Walking Through Changes to an Antibody Fv Against a Streptomyces Carrier Protein

The surface that the binder covered is built mostly from two stretches of the target. One is the helix from Ser47 to Glu59, which shows Leu48, Ile51, Met54 and Leu55 among its greasy residues and ends in the acids Glu58 and Glu59. The other runs from Asp62 to Phe75 and includes Phe65, Glu67 and Leu70. Glu23 and Phe24 border the site, as does the loop of Gly44, Leu45 and Asp46. The target is a phosphopantetheine-binding protein from Streptomyces, a family that carries its cofactor on a serine like the one in this Asp-Ser-Leu motif.

Target sequence: MTHTTDSATQPEPTQEFLGVLREFLPALPAGEEPAPEATLASYGLDSLGSISLMLALEETLDMTFPEERLSAETFRTIGSLWQTVTEIRQAP

The binder was an antibody Fv. H: marks its heavy chain and L: its light chain, and residues are counted sequentially along each chain, not by an antibody numbering scheme. Residues without a prefix belong to the target.

Starting design, heavy then light chain: VH: QVQLKQSGAELVRPGASVKLSCKASGYTSNHFIMNWLKKRPGQGLEWIARILPVNGKVYYNENFKDKATLTAEKSSSNVYMQLSSLTSEDSAVYFCARFSANPSDGFVIGLDVWGTGTTVTVSS VL: DIVMTQSQKFMSTSGGDRVSITCKTSQNVGSRVAWFQQKPGQSPKLLIYSASTRHTGVSDRFTGSGSGTEFIFTISYAQSEDLADYFCHQDYSKSWTFGAGTKLELK

Here is the predicted structure of the unmutated complex.
């Protein structure tokens, strides 16, 4: 247990990203940063919503999700989604 | 079982506008993605645009962005497409179709449920 | 836009034969190709998605294969109810496109 994955510091989610999430998931608290481990399903996101959210993020953040990132794991939690967004935007 | 019900056939004059509707039934999610497509005899399908009814965001095929305007009712499953400045080139069958996903089947499915189509005829 | 090319506009079957339709894409689309069937006066029906996955309720006579820029749709024993237009579709890019279609006719 002495090894940590020392990746680049994951930035906090931007307000732009959180704004898209809150528009799709009205149950998300407006006044607080949501917990990274909170599941998107617990806020009412279903599989159709996941595709809608993907498209909204692509437009708002000017990015494209690669096919290999279109998975249930990517859209499981707020943290996993944000981590995927940051990894996509950092890829060469 | 999800069904998409489309408005009836339209006979219109050149230069007019028409508003087509598509209503999803048998499914209560507000998070579906609705698409509009054009089919002319002897030609392939053309994708016009998609709308996210939850927030009203629309993504247009560049070739249709000056022709089509999509809207949705947030509180219902109704989606609309207005076609403007009609010409004979706009005479076609117009379909709505749902784009869907299923995590059990590799996440993205595609255009799995289609409306019955609305015939638009533009006559002089 | 990504161009989807189906080189054969028409194909004929005597019934019971194997029919294969090729779709070539102008760019790599991974596995994001679907195949549709459309009979006269009807709406399109999704048969295959993600290049090779059969949609629910679709006969195992229909198969899809390929990745990248070349995709193949196959009917293992063509039957009279399979007489229809068949076309490919990509949902890889933000702007979705279709092949022009291949009409399967009775010889």
């Amino acid at each position: 247990m002495t090894h940590t994955t020392d990746s680049a510091t994951q930035p906090e989610p931007t307000q732009e990203f959180l704004g898209v999430l809150r528009e799709f998931l009205p149950a998300l608290p407006a006044g607080e940063e949501p917990a990274p481990e909170a599941t998107l399903a617990s806020y009412g996101l279903d599989s159709l919503g996941s595709i809608s959210l993907m498209l909204a993020l692509e437009e708002t953040l000017d990015m494209t999700f690669p096919e290999e990132r279109l998975s249930a794991e990517t859209f499981r939690t707020i943290g996993s989604l944000w981590q995927t967004v940051t990894e996509i935007r950092q890829a060469p | 079982q999800v069904q998409l019900k489309q408005s009836g056939a339209e006979l219109v004059r050149p230069g007019a506008s028409v508003k087509l509707s598509c209503k999803a039934s048998g499914y209560t999610s507000n998070h579906f993605i609705m698409n509009w497509l054009k089919k002319r005899p002897g030609q392939g399908l053309e994708w016009i645009a998609r709308i996210l009814p939850v927030n009203g965001k629309v993504y247009y095929n560049e070739n249709f962005k000056d022709k089509a305007t999509l809207t949705a009712e947030k509180s219902s499953s109704n989606v609309y497409m207005q076609l403007s400045s009609l010409t004979s080139e706009d005479s076609a069958v117009y379909f709505c179709a749902r784009f869907s996903a299923n995590p059990s089947d590799g996440f993205v499915i595609g255009l799995d449920v289609w409306g019955t189509g609305t015939t638009v005829t533009v006559s002089s | 836009d990504i161009v989807m090319t189906q080189s054969q506009k028409f194909m004929s079957t005597s019934g019971g034969d194997r029919v294969s339709i090729t779709c070539k894409t102008s760019q790599n689309v991974g596995s994001r190709v679907a195949w549709f069937q459309q009979k006269p006066g009807q709406s399109p029906k999704l048969l295959i998605y993600s290049a090779s996955t059969r949609h629910t309720g679709v006969s195992d006579r229909f198969t899809g294969s390929g990745s990248g820029t070349e995709f193949i749709f196959t009917i293992s024993y063509a039957q009279s109810e399979d007489l229809a237009d068949y076309f490919c579709h990509q949902d890889y890019s933000k702007s979705w496109t279709f092949g022009a279609g291949t009409k399967l006719e009775l010889k």

The structures were modelled and the effects on binding were computed from them; no experiment stands behind either. Each step changed the incumbent, meaning the best design so far, and a variant replaced it only if it was predicted to bind better. The starting design was the first incumbent.

1. The first step combined H:Y59F + L:R32W. H:Tyr59 had packed against Leu55 and Glu59, and its side chain had hydrogen-bonded to the backbone of Leu55. L:Arg32 had lain against Glu67. Carrying H:Y59F + L:R32W, the binder was predicted to bind worse than the incumbent, which stayed in place. Neither new residue could be placed reliably, so there were no new contacts to read. The loss of a tyrosine hydroxyl and of a positive charge beside an acid may both have mattered, but the pair can't be separated.

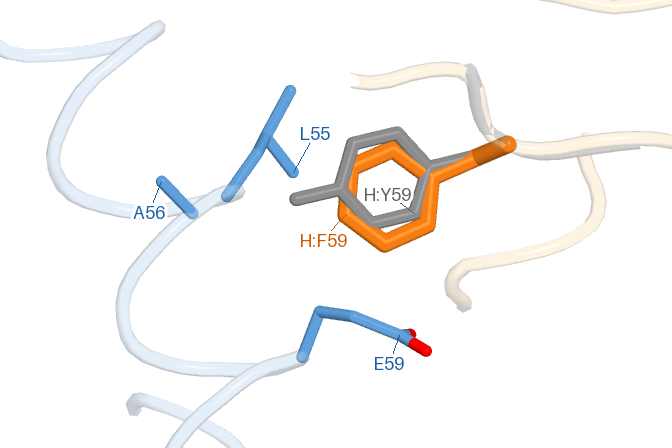
Close-up of H:Y59F, laid onto the earlier design's pose, with target residues Leu55, Ala56 and Glu59; the old side chain is gray, the new one orange and the target blue. Each close-up shows one of several predicted models, with close polar atoms joined by dashes; a bond that most other predictions lack is treated as absent in the text.

2. The next step was H:L52M. H:Leu52 had packed on Phe24 and Ser52. The H:L52M variant probably bound the target about equally well, by prediction, and the incumbent was kept. H:Met52 leaned on Leu55 and Ala56 instead. Both side chains are greasy and similar in size, which may be why the swap cost little.

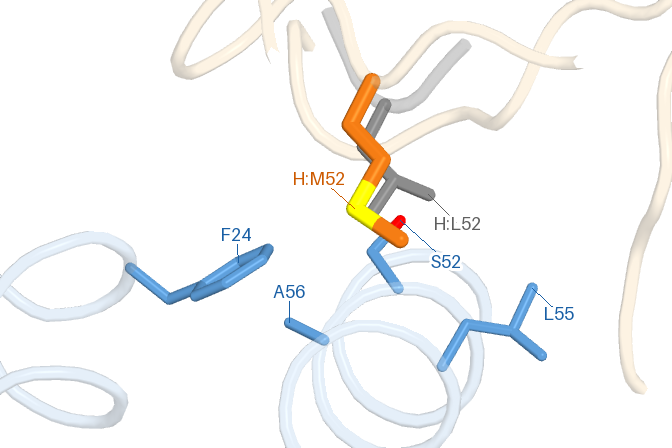
Close-up of H:L52M with target residues Phe24, Ser52, Leu55 and Ala56.

3. This step paired H:G106K + H:V108I. H:Gly106 had only grazed Leu70, and H:Val108 had made slight contact with Ile51 and Leu70. The variant was predicted to engage the target more strongly than the incumbent did, and both changes were carried forward. H:Lys106 found no lasting partner, while H:Ile108 packed on Ile51, Met54 and Leu70. The larger greasy side chain probably suited that greasy patch, although neither change was tried alone.

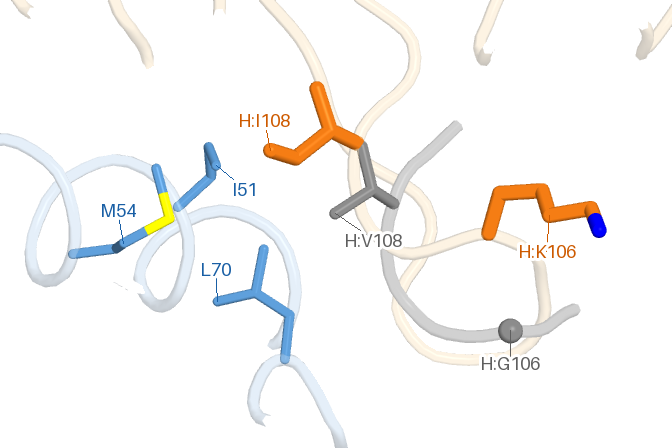
Close-up of H:V108I and H:G106K with target residues Ile51, Met54 and Leu70.

4. Here the change was H:H31F. In the incumbent, H:His31 had packed on Gly49. H:H31F is worth a look, because it was predicted to improve binding to the target, and it was carried forward. H:Phe31 reached Phe24, Gly44, Leu45, Leu48 and Gly49, and its backbone hydrogen-bonded to Ser52. A large aromatic ring probably gained from greasy neighbors such as Phe24 and Leu45.

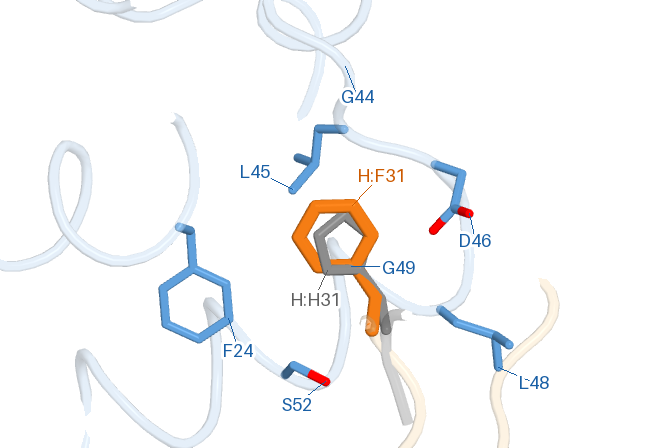
Close-up of H:H31F with target residues Phe24, Gly44, Leu45, Asp46, Leu48, Gly49 and Ser52.

5. The change was H:I33V. H:Ile33 had packed on Ile51, Ser52 and Leu55. Carrying H:I33V, the binder was predicted to bind better than the incumbent, and the change was kept. H:Val33 held on to Ser52 and Leu55 but let go of Ile51. Elsewhere, H:Pro103 gained a backbone-to-backbone hydrogen bond with Ala72. The smaller side chain may have let the neighboring loops settle, but the contacts don't establish this.

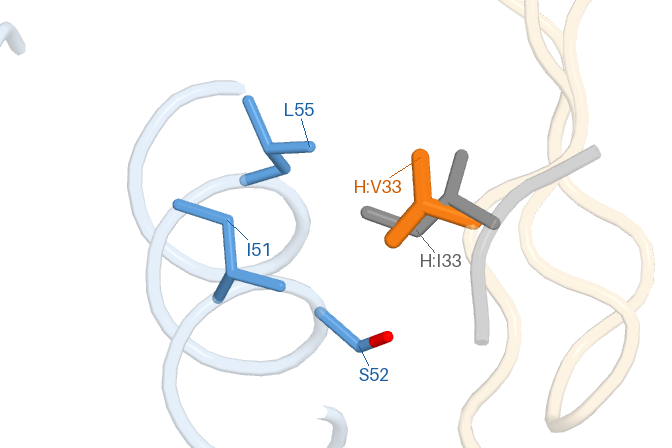
Close-up of H:I33V with target residues Ile51, Ser52 and Leu55.

6. The change was H:F107D. H:Phe107 had packed on Ser50, Ile51, Leu70, Ser71 and Phe75. The H:F107D variant probably bound the target far worse, by prediction, and the incumbent stayed. H:Asp107 had no dependable position in the model. A likely reason is that it brought a negative charge to a part of the site that already holds Glu67.

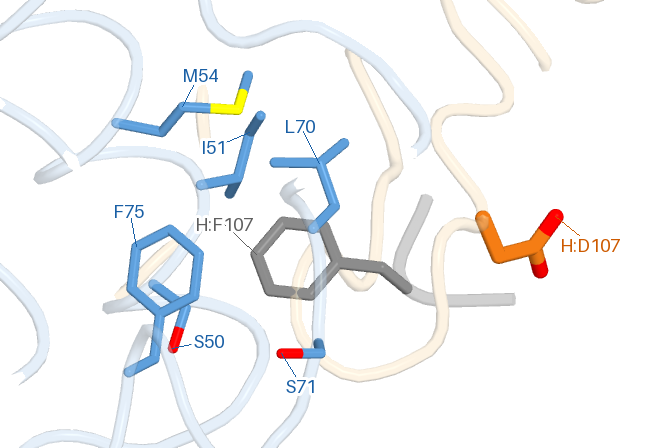
Close-up of H:F107D with target residues Ser50, Ile51, Met54, Leu70, Ser71 and Phe75.

7. The change was H:R50E. H:Arg50 had packed on Leu55. The variant was predicted to engage the target much less strongly than the incumbent did, and it was dropped. H:Glu50 made only passing contact with Leu55. The hydrogen bond from H:Asn55 to Glu23 was lost, as was the one between the backbones of H:Pro103 and Ala72. Replacing a positive charge with a negative one near Glu59 probably set up repulsion.

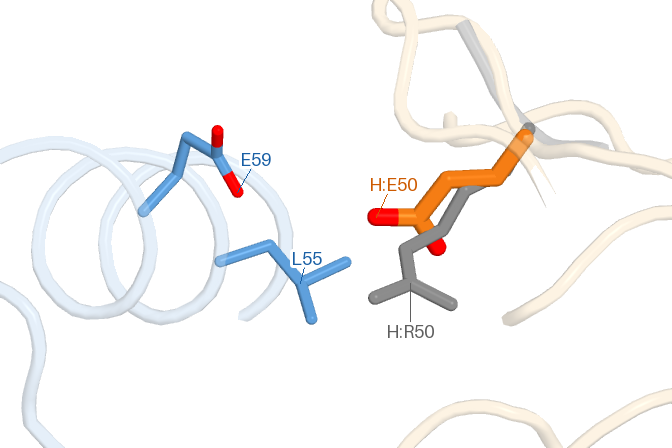
Close-up of H:R50E with target residues Leu55 and Glu59.

8. The change was H:D112G. H:Asp112 had no lasting contact with the target. H:D112G is worth a look, because it was predicted to impair binding to the target, and the incumbent stayed. H:Gly112 touched nothing either, so any effect was indirect. H:Ile109 gained packing on Met54, while H:Phe31 came away from Leu48, H:Ala101 from Ile51 and H:Pro103 from Ser47. The contacts don't show how position 112 would have caused this.

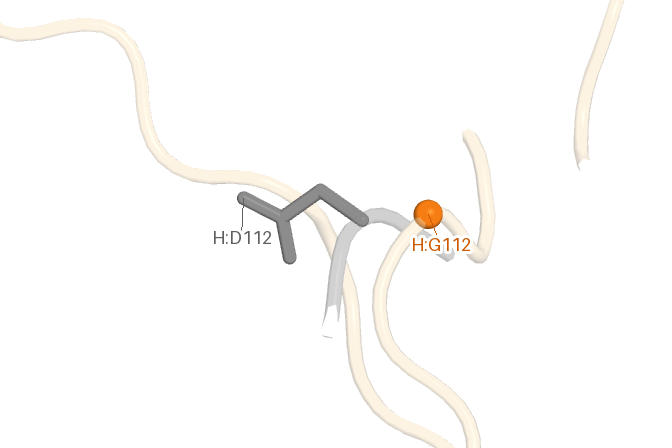
Close-up of H:D112G, with no target residue close enough to be drawn.

9. This step combined H:F31D + H:P103S. H:Phe31 had the broad contacts described in step 4. H:Pro103 had packed on Ser47 and Ala72 and shared a backbone hydrogen bond with Ala72. Carrying both changes, the binder was predicted to bind worse than the incumbent, which was kept. H:Asp31 retained Gly49 and the backbone bond to Ser52 but sat near Asp46, and H:Ser103 had no steady partner. H:Ser29 also lost its hydrogen bond to Asp46. Repulsion between the two aspartates is a plausible cause, though the proline change may have contributed.

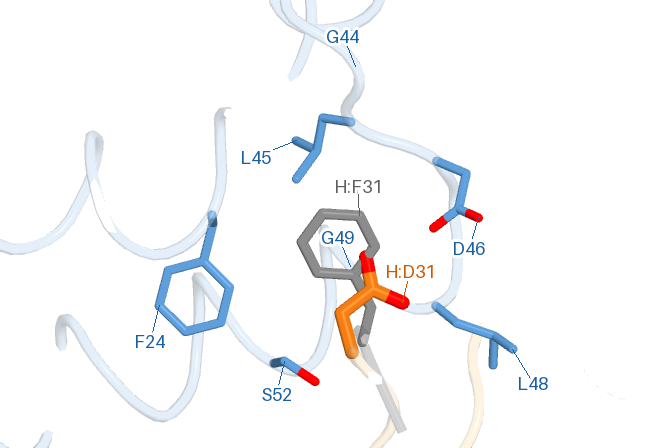
Close-up of H:F31D with target residues Phe24, Gly44, Leu45, Asp46, Leu48, Gly49 and Ser52.

10. The pair was H:A101Y + L:K94V. H:Ala101 had packed on Ile51, and L:Lys94 on Glu58. The variant probably bound the target far worse, by prediction, and was not carried forward. Yet H:Tyr101 packed on Ser47, Leu48 and Ile51, and its side chain hydrogen-bonded to the backbone of Leu48. L:Val94 rested on Glu58 and Glu59, and H:Arg50 gained a salt bridge with Glu59. Among the losses was the hydrogen bond from H:Asn55 to Glu23. Contacts alone don't explain so large a drop; losing lysine's positive charge beside two acids may be part of it.

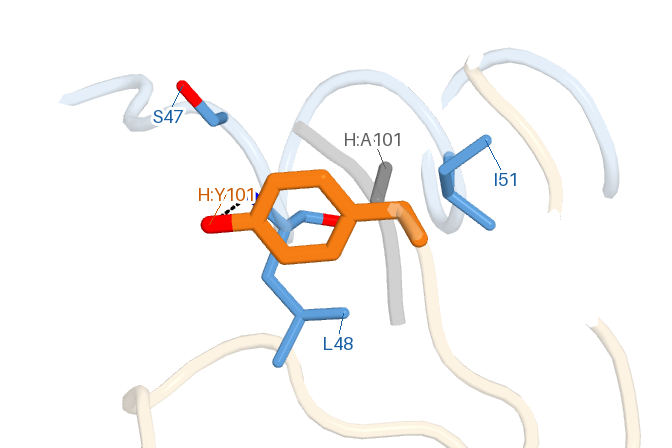
Close-up of H:A101Y with target residues Ser47, Leu48 and Ile51.

11. This step made H:N55H + H:S100P. H:Asn55 had hydrogen-bonded to Glu23, and H:Ser100 had only brushed Leu48 and Ile51. The variant was predicted to engage the target far less strongly than the incumbent did, and the incumbent stayed. Neither new residue settled into a trustworthy position. Proline's rigidity may have disturbed the loop, but the histidine could be equally responsible.

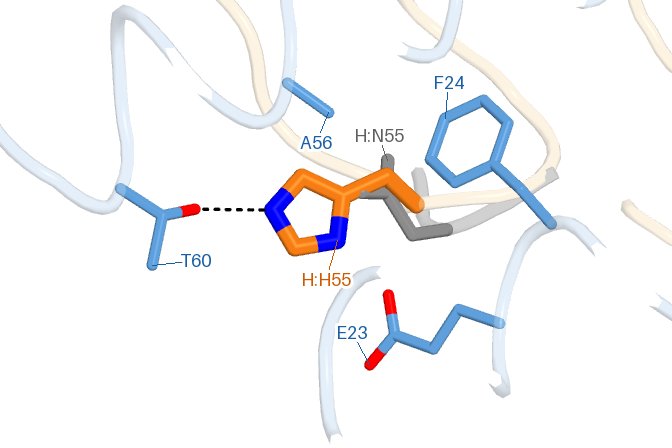
Close-up of H:N55H with target residues Glu23, Phe24, Ala56 and Thr60.

12. The pair was H:F99R + H:P103D. H:Phe99 had packed on Ile51, and H:Pro103 had kept its contacts with Ser47 and Ala72. The pair is worth a look, because it was predicted to impair binding to the target severely, and it was dropped. H:Arg99 still lay on Ile51, H:Asp103 held no steady contact, and H:Arg50 came off Leu55. Putting a charge against greasy Ile51 was probably unfavorable, though the share of each change is unknown.

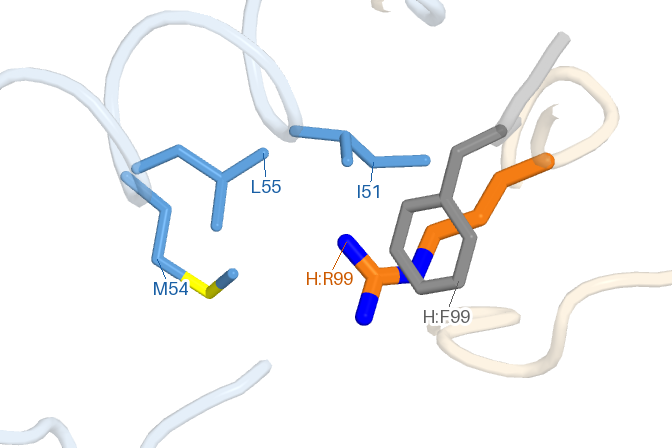
Close-up of H:F99R with target residues Ile51, Met54 and Leu55.

13. This step joined H:F107R + L:S31G. H:Phe107 had the greasy contacts listed in step 6, and L:Ser31 had hydrogen-bonded to Glu67 through both backbone and side chain. Carrying both changes, the binder was predicted to bind better than the incumbent, and they were carried forward. The new contacts were thin: H:Arg107 grazed Glu67 and Leu70, and L:Gly31 had no steady partner. H:Pro103 exchanged Ala72 for Leu48. A positive charge near Glu67 may have helped, but the contacts don't account for the gain, and neither change was isolated.

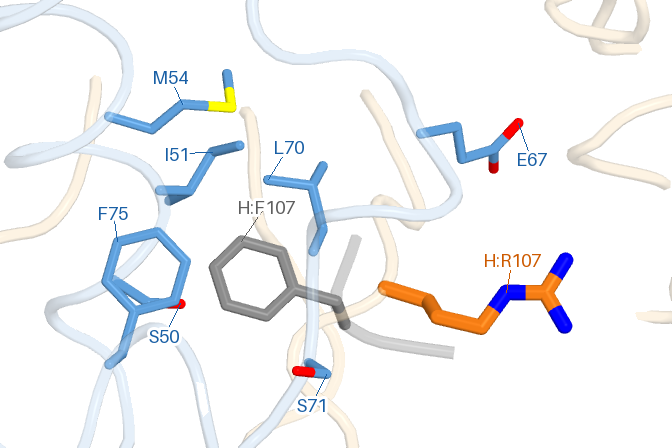
Close-up of H:F107R with target residues Ser50, Ile51, Met54, Glu67, Leu70, Ser71 and Phe75.

14. The pair was H:F32L + H:D112G, the second change returning from step 8. Neither H:Phe32 nor H:Asp112 had held a steady contact with the target. The variant probably bound the target better, by prediction, and became the incumbent. H:Leu32 packed on Leu48, while H:Gly112 again touched nothing. H:Tyr27 gained a hydrogen bond to Asp46, H:Phe99 reached Met54, and the backbones of H:Ile108 and Leu70 hydrogen-bonded. A greasy leucine against Leu48 is a plausible contributor. Still, H:D112G had been tried alone only in an earlier incumbent, so the credit remains unsettled.

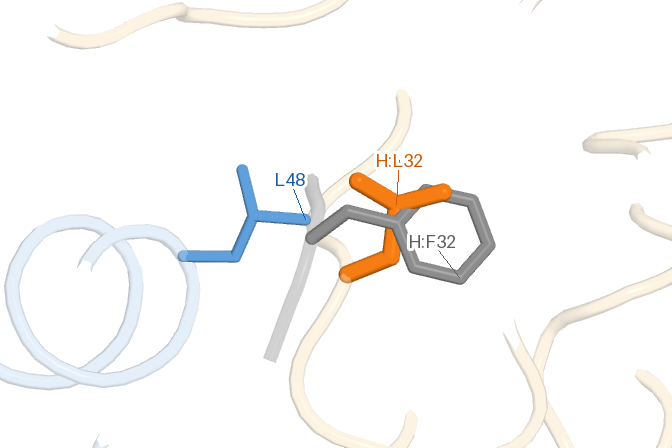
Close-up of H:F32L with target residue Leu48.

15. The pair was H:F99L + L:R32K. H:Phe99 had packed on Ile51 and Met54. L:Arg32 had formed a salt bridge with Glu58, hydrogen-bonded through its side chain to the backbone of Phe65, and packed on Glu67 and Leu70. The variant was predicted to engage the target far less strongly than the incumbent did, so the incumbent stayed. Neither replacement could be positioned with confidence. Lysine keeps the charge but has fewer hydrogen-bonding groups than arginine, which may have mattered; the lost aromatic ring may have too.

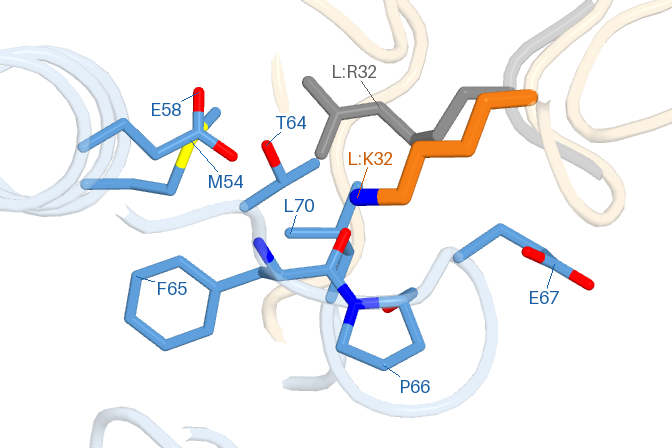
Close-up of L:R32K, laid onto the earlier design's pose, with target residues Met54, Glu58, Thr64, Phe65, Pro66, Glu67 and Leu70.

The overall best design was therefore the one from step 14. It carried H:H31F, H:F32L, H:I33V, H:G106K, H:F107R, H:V108I, H:D112G and L:S31G, and was predicted to bind far better than the starting design.

Final design, heavy then light chain: VH: QVQLKQSGAELVRPGASVKLSCKASGYTSNFLVMNWLKKRPGQGLEWIARILPVNGKVYYNENFKDKATLTAEKSSSNVYMQLSSLTSEDSAVYFCARFSANPSDKRIIGLGVWGTGTTVTVSS VL: DIVMTQSQKFMSTSGGDRVSITCKTSQNVGGRVAWFQQKPGQSPKLLIYSASTRHTGVSDRFTGSGSGTEFIFTISYAQSEDLADYFCHQDYSKSWTFGAGTKLELK

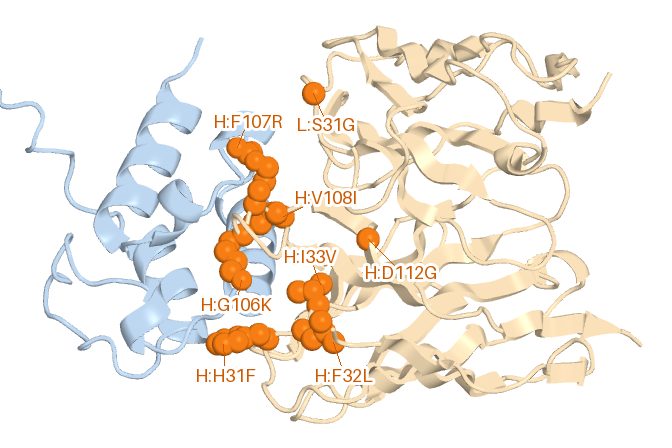
The whole final complex, with the target pale blue, the binder pale orange and the side chains that differ from the start shown as orange spheres.

What this target wants from a binder, as far as the predictions go, is greasy side chains over its helix and positive charge around its acids. At H:31 they favor an aromatic residue, since phenylalanine improved on histidine by itself. H:33 favors compact valine over isoleucine, and H:52 accepts leucine or methionine. Isoleucine at H:108 and leucine at H:32 look promising against Leu70 and Leu48, but each arrived with a partner. Phenylalanine at H:99 seems worth keeping, because both paired replacements fared far worse.

Among the charged positions, H:50 has the clearest support: arginine is strongly favored over glutamate, and in the final model it paired with Glu59. L:Arg32 and L:Lys94 also met acids there, and the steps that replaced them lowered predicted binding, always alongside another change. H:107 tolerates arginine, at least with L:S31G, but not aspartate. H:Asn55, which hydrogen-bonds to Glu23, is best left alone until histidine is tested separately.

The main thing to avoid is added negative charge. Aspartate at H:107 and glutamate at H:50 were each predicted to be very damaging on their own, and aspartate at H:31 or H:103 appeared only in pairs that did poorly. Glycine at H:112 remains an open question, as its predicted effect differed with the surrounding design.